A nanobody against a Thiobacillus TusA family sulfurtransferase

The starting design was a 126-residue nanobody with no well-defined position on its target, a TusA family sulfurtransferase from an unclassified Thiobacillus. All structures and effects described here were computed, and none was confirmed by experiment.

Target sequence: MEKKIIDARNSFCPGPLMELIAGMKAAAVGDELEVLSTEKGSASDIPEWINKVGHEVIETREEGGVWHIFVRKLK

Starting nanobody: QVQLVESGGGLVQAGGSLRLSCAASGNISSVYAVGWYRQTPGSQRELVATILIFDGRPAGNTNYVDSVKGRFTISGDNAKNTVYLQMSSLKPEDTAVYYCNLIQLLSETYEVYHYWGQGTQVTVSS

Here is the predicted structure of the unmutated complex.
Amino acid sequence: MEKKIIDARNSFCPGPLMELIAGMKAAAVGDELEVLSTEKGSASDIPEWINKVGHEVIETREEGGVWHIFVRKLK
Amino acid sequence: QVQLVESGGGLVQAGGSLRLSCAASGNISSVYAVGWYRQTPGSQRELVATILIFDGRPAGNTNYVDSVKGRFTISGDNAKNTVYLQMSSLKPEDTAVYYCNLIQLLSETYEVYHYWGQGTQVTVSS
């Protein structure tokens, strides 16, 4: 299991999810990924996609204008 | 395969309005986002607006380049497989060929595909 950080703070929609998709493609099953985004839409769009596909949303929180979205690749 | 057909371009006076349409056909079940780009001769295509199209969502997130904020509105009609760009308060510098871009996301394979239309000319006279 590895933990990876996807820094998408310089990106606006659909960029943060696209960067997560690229990270997910390279990750192994069981890996955890953290997405950093300054777009509030990422806090709803990324969890929606992760849940729909069948991965795990570990946590979503906002700190200082930055959204932190933690997910785990399940397949 | 996805095919995109833009329409709605034309000649319009400065201060006028146009609505561009981008109709998608083919295998469109996994569309994630649609964007409008524009290009003048001798330049690269530049982003104008994007909208997220996510299955089951009544509205997606939108983004605009600063030069069109407050003047252009992107919207989608999932029932018609069509995205619109409503352009108001048009200026001569908005003159360009406008292209529709569609992003298809195959979630099970993590594959992302980009499709482009042939473009529609918008000409704004002073």

Residues are numbered sequentially along each chain, not by an antibody scheme. Every mutation was in the nanobody, and each variant was made from, and compared with, the best design so far, called the working design.

The F54R mutation in CDR2 was predicted to hurt binding. It exchanged an aromatic ring for a flexible, positive side chain, but neither version docked convincingly, so no contact could be blamed. Phe54 stayed.

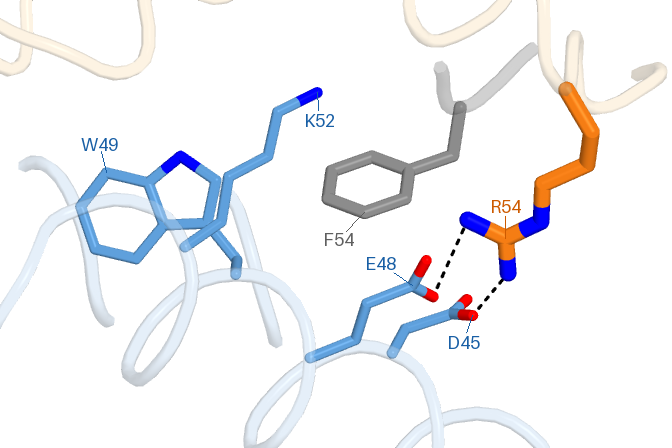
F54R near target Asp45, Glu48, Trp49 and Lys52, with the old side chain gray, the new one orange and target residues blue. Only one of the repeated predictions is pictured each time, with dashes for its possible hydrogen bonds; the text goes by what most predictions agree on, which may be fewer bonds.

With Y110D in CDR3, predicted affinity was lower. A short carboxylate offers far less surface than tyrosine, though with the pose still unresolved that was only a possible cause. Tyr110 was retained.

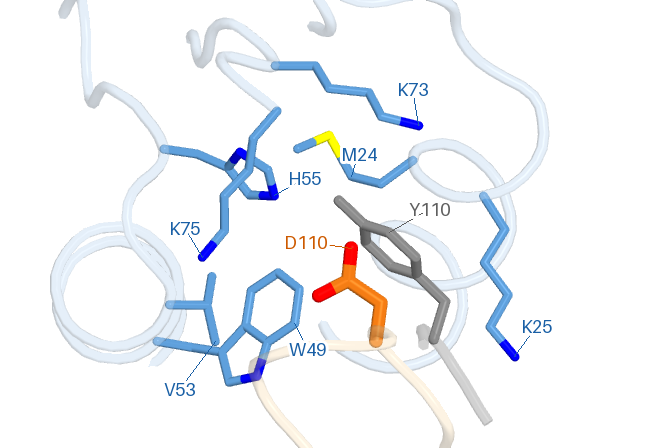
Y110D with target Met24, Lys25, Trp49, His55 and Lys73.

The H114D variant, also in CDR3, was expected to bind about as tightly as before. The added negative charge did not settle the nanobody on the target, and the mutation was not kept.

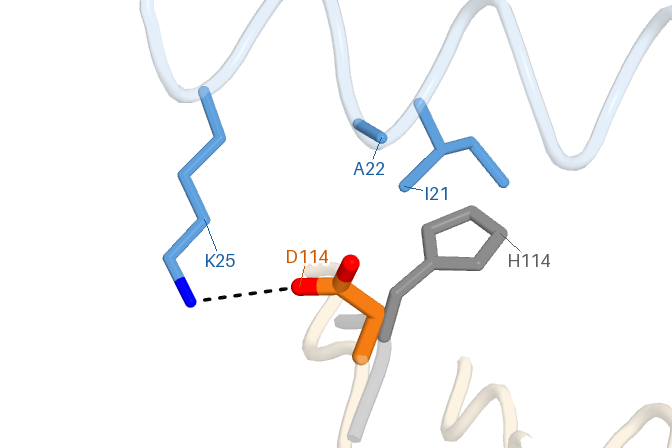
H114D near target Ile21, Ala22 and Lys25, with the old binder laid onto the new pose.

In the Y110I variant, modelled recognition of the target was poorer, so it was dropped. There were again no reliable contacts to read. Since acidic and aliphatic replacements had both lost ground, tyrosine's ring or hydroxyl may have mattered.

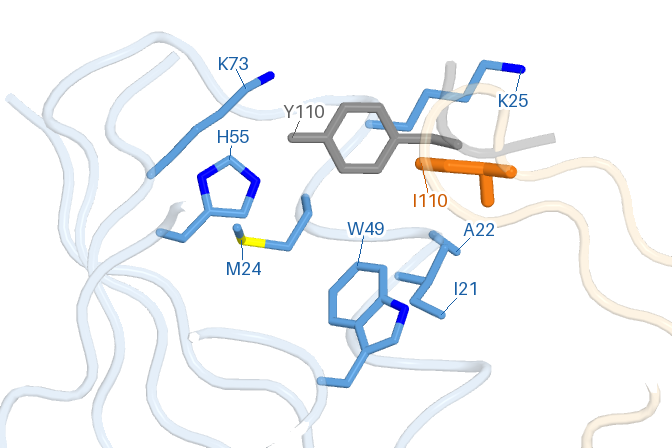
Y110I with target Ile21, Met24, Lys25, Trp49 and His55.

Set against the working design, A33I in CDR1 was superior in predicted binding. The nanobody now took a defined pose, with Ile33 resting on Pro14 in a target loop. The extra hydrophobic surface plausibly helped seat this otherwise unanchored sequence. It became the working design.

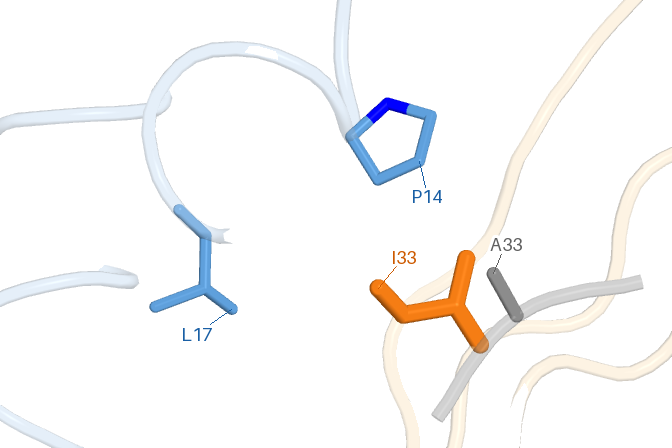
A33I beside target Pro14 and Leu17.

For F54K, the prediction was a large loss of affinity. Phe54 had lain against Glu48 and Trp49 on a target helix, and with lysine the defined pose disappeared. A positive charge might seem suited to the nearby glutamate, but it apparently could not replace the ring's packing. The variant was discarded.

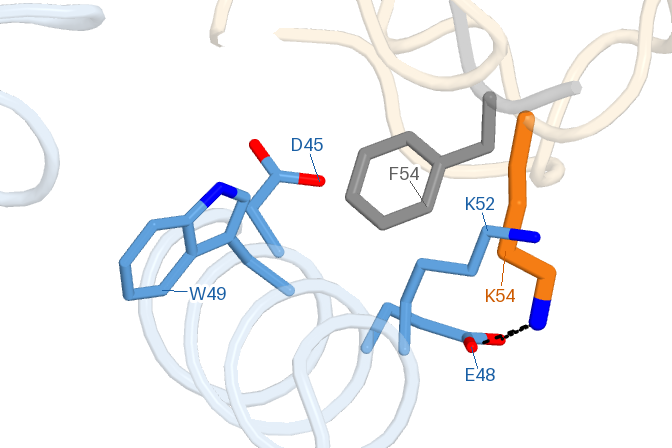
F54K with target Asp45, Glu48, Trp49 and Lys52.

Together, S30E in CDR1 and V112L in CDR3 were predicted to help binding. Ser30 had only grazed target Lys52, whereas Glu30 formed a salt bridge with it. Leu112 made less contact with target Met18 than valine had. Elsewhere, the nanobody's Asn63 reached Phe12 and its Ser107 hydrogen-bonded to Trp49, while its Asn61 left Asp45 and its Tyr110 left Lys73. The salt bridge was an attractive explanation, but neither mutation was tested alone. Both were carried forward.

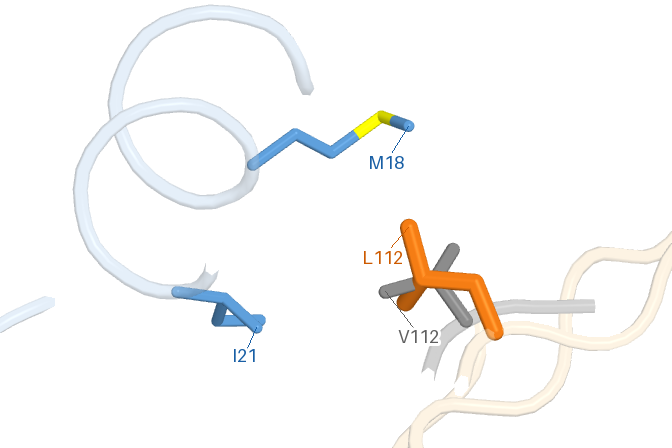
V112L beside target Met18 and Ile21.

Once L105V was in CDR3, computed affinity was higher. Both side chains packed against Ile21 on a target helix, but the nanobody's Tyr110 now gave up Ile21 and regained Lys73. The shorter valine may have let the loop settle better while preserving the hydrophobic contact. It joined the working design.

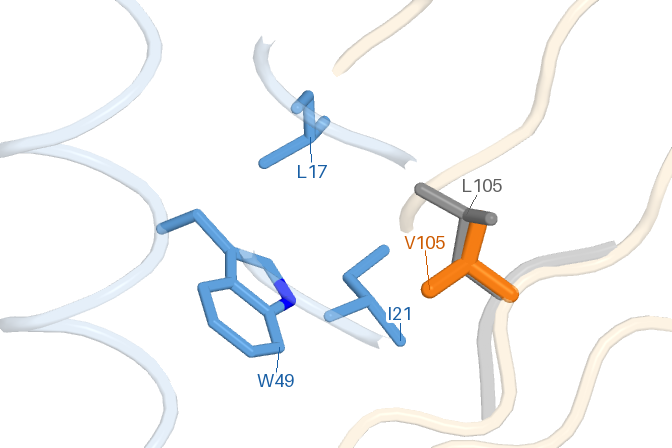
L105V with target Leu17, Ile21 and Trp49.

The S107H variant, in the same loop, was expected to bind more loosely. Serine had nestled against target Trp49 and hydrogen-bonded to it. Histidine lay on target Lys52 and Val53 instead, and the nanobody's Tyr110 returned to Ile21. The ring was probably too large for serine's place, and Ser107 stayed.

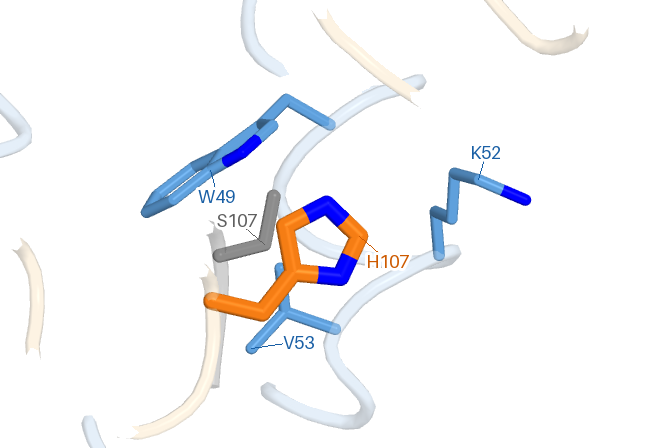
S107H with target Trp49, Lys52 and Val53.

With F54Y, predicted recognition was poorer. Phenylalanine had packed against target Asp45, Glu48 and Trp49. Tyrosine kept Glu48, reached Lys52 and hydrogen-bonded to the Trp49 backbone, but no longer packed on Asp45 or Trp49. Accommodating the hydroxyl seemed to cost more in ring placement than the bond repaid, so the mutation was dropped.

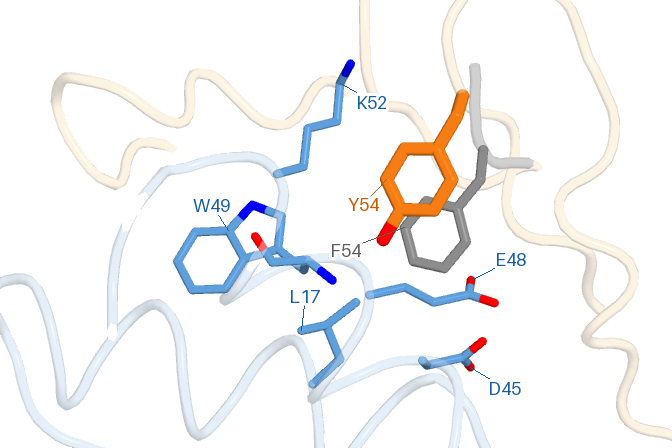
F54Y with target Asp45, Glu48, Trp49 and Lys52.

A variant combining I33A and F54N was far inferior to the working design in modelled binding. It cut back the hydrophobic side chains on target Pro14 and Trp49 at once, and no dependable pose remained. This comparison alone could not apportion the loss, and the pair was rejected.

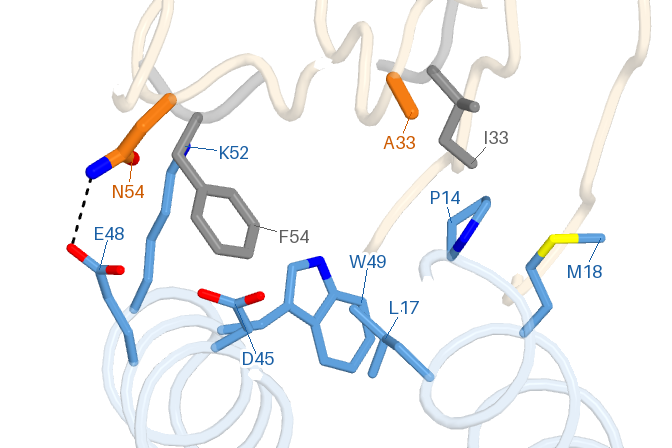
F54N and I33A with target Pro14, Leu17, Asp45, Glu48 and Trp49.

For F54N alone, the prediction was a large drop in affinity. Asparagine only brushed target Asp45, Glu48, Trp49 and Lys52, and the nanobody's Val31 lost its packing on Lys52. A small polar amide apparently could not cover the surface that the phenyl ring had. This mutation was thus sufficient for a large loss, and Phe54 remained.

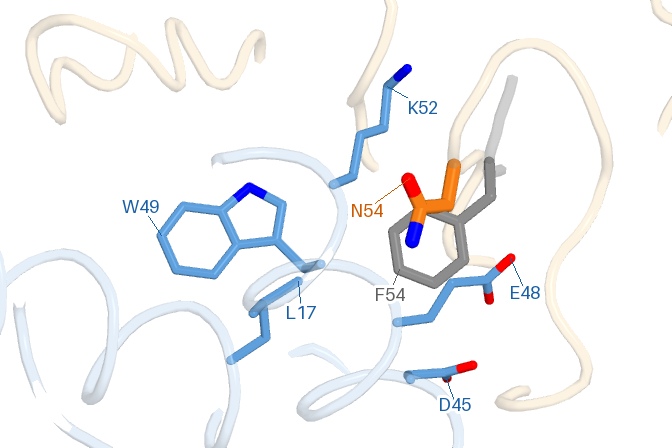
F54N with target Asp45, Glu48, Trp49 and Lys52.

The I33A mutation alone was predicted to help binding. Alanine still packed on target Pro14, and the nanobody's Leu52 now joined it there. Val105 in CDR3 gained target Met18 and Tyr110 hydrogen-bonded to the target's Lys75 backbone, although Asp55 in CDR2 lost a salt bridge to target Lys52. Isoleucine had helped the original sequence, but with the intervening mutations in place its bulk may have obstructed a closer fit. The reversion was adopted.

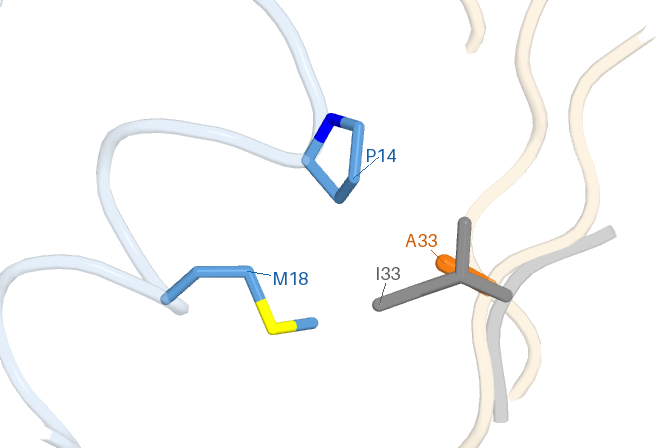
I33A beside target Pro14 and Met18.

With A33W in the sequence, expected affinity was much lower. Tryptophan reached target Leu17 as well as Pro14, but the nanobody's Leu52 lost both, and Phe54 came off target Asp45. New CDR3 contacts did not compensate. The indole seemed to displace CDR2 from its seat, and Ala33 was kept.

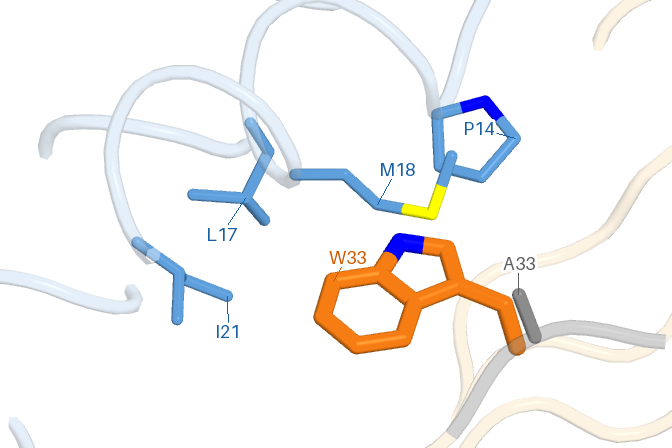
A33W with target Pro14, Leu17, Met18 and Ile21.

The T50W variant in CDR2 was predicted to bind far more loosely. Threonine had packed on target Pro14 and hydrogen-bonded to the Cys13 backbone, whereas tryptophan kept only the packing. The nanobody's Leu52, Phe54 and Asn63 also lost Pro14, Asp45 and Phe12, respectively. Crowding and the missing bond probably both contributed, and Thr50 stayed.

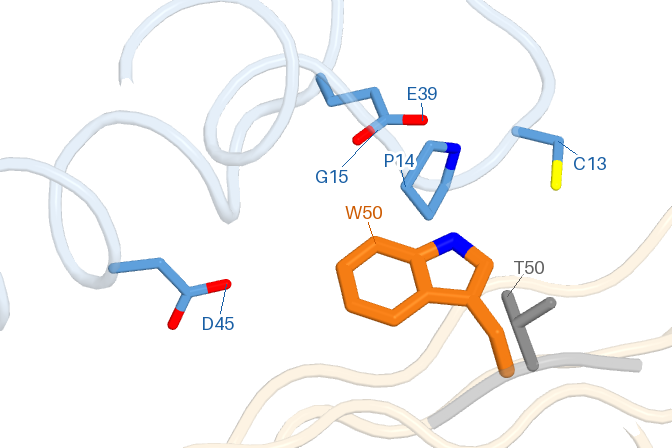
T50W with target Cys13, Pro14, Glu39 and Asp45.

In the L106D variant, computed recognition was poorer. Neither residue at this CDR3 position made lasting contact with the target, so the effect was presumably indirect. The flanking Val105 lost target Met18 and Ser107 lost its hydrogen bond to target Trp49, suggesting that the charge altered the loop's shape. Leu106 was retained.

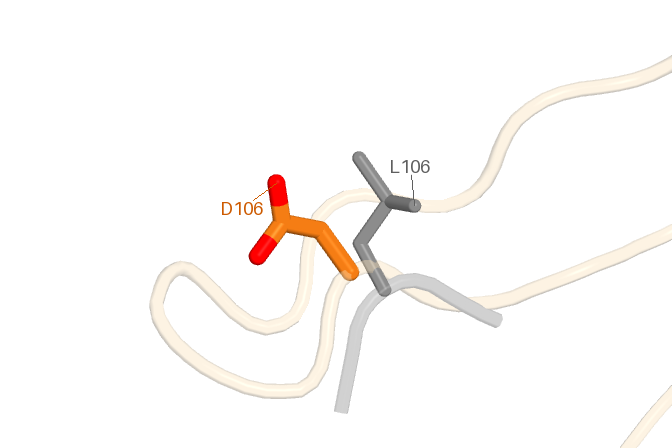
L106D, with no target residue close enough to be drawn.

Compared with the working design, S107L was far inferior in predicted binding. Leucine touched target Trp49, Lys52 and Val53 but could not hydrogen-bond through its side chain. The nanobody's Tyr110 lost its bond to the Lys75 backbone and Leu112 lost Ile21, while its Asp55 regained Lys52 but came close to the like-charged Glu48. As with histidine, extra bulk seemed to disturb the fit, and the variant was rejected.

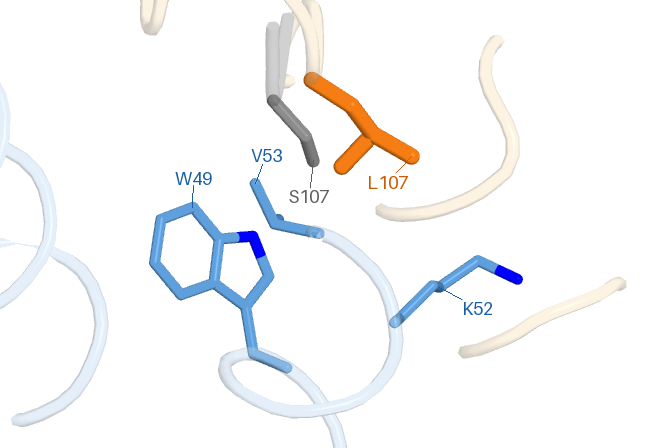
S107L with target Trp49, Lys52 and Val53.

For S107G, the prediction was essentially no change in affinity. Glycine gave up the hydrogen bond and only skimmed target Trp49 and Val53. The nanobody's Val105 picked up Trp49 and its Asp55 paired with Lys52, while its Leu52 left Pro14. Small size therefore appeared to matter more here than the hydroxyl. With nothing gained, serine stayed.

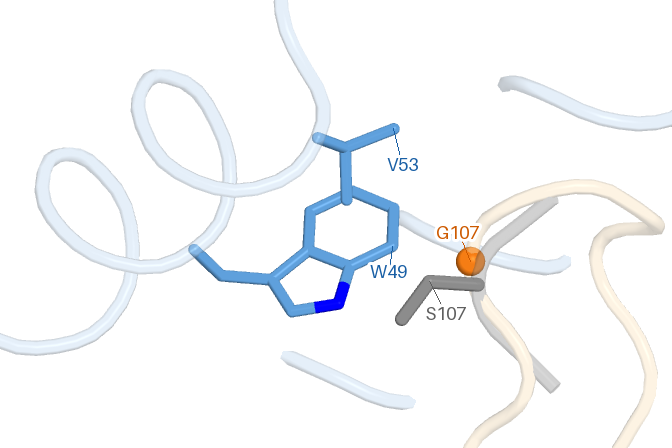
S107G beside target Trp49 and Val53.

The best design overall carried S30E, L105V and V112L, with position 33 back at alanine. It was predicted to bind far better than the start, although its modelled interface was only moderately certain.

Final nanobody: QVQLVESGGGLVQAGGSLRLSCAASGNISEVYAVGWYRQTPGSQRELVATILIFDGRPAGNTNYVDSVKGRFTISGDNAKNTVYLQMSSLKPEDTAVYYCNLIQVLSETYELYHYWGQGTQVTVSS

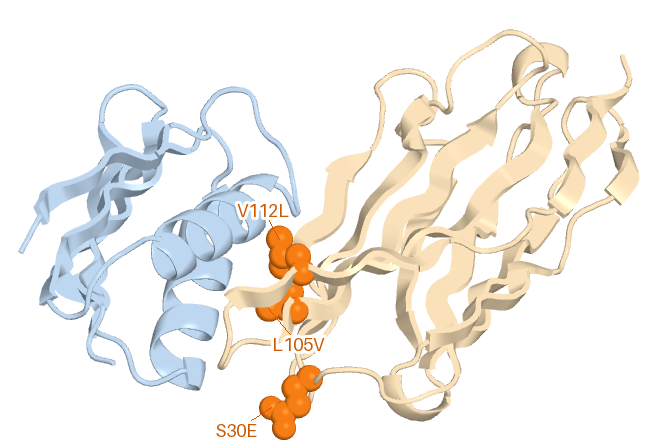
The final complex, with the target pale blue, the nanobody pale orange and side chains that differ from the start as orange spheres.

On this target, the predictions favored a phenyl ring at nanobody position 54, lying across Asp45, Glu48 and Trp49. Charged and small polar replacements fared worse, as did tyrosine. Complementary charges surrounded it in the final model, with the nanobody's Glu30 paired to Lys52 and its Arg57 to Asp45 and Glu48, though neither contribution was isolated. Its Val31 added packing on Trp49 and Lys52.

At the target's Phe12 to Pro14 loop, the predictions favored compact side chains: alanine at nanobody position 33 once the other mutations were present, and threonine at 50 with its bond to the Cys13 backbone. The nanobody's Leu52 also covered Pro14, and its framework residues Asn63 and Asn61 met Phe12 and Asp45, respectively.

In CDR3, the favored arrangement put the aliphatic Val105 and Leu112 over target Met18 and Ile21, with serine or glycine at 107 beside Trp49. Tyr110 packed among target Met24, Lys25, Trp49 and Lys73 and hydrogen-bonded to His55 and the Lys75 backbone, although its replacements were tested only before a pose emerged. The predictions argued against tryptophan at 33 or 50, bulk at 107 and aspartate at 106, where even a residue off the interface appeared to influence how its neighbors met the target.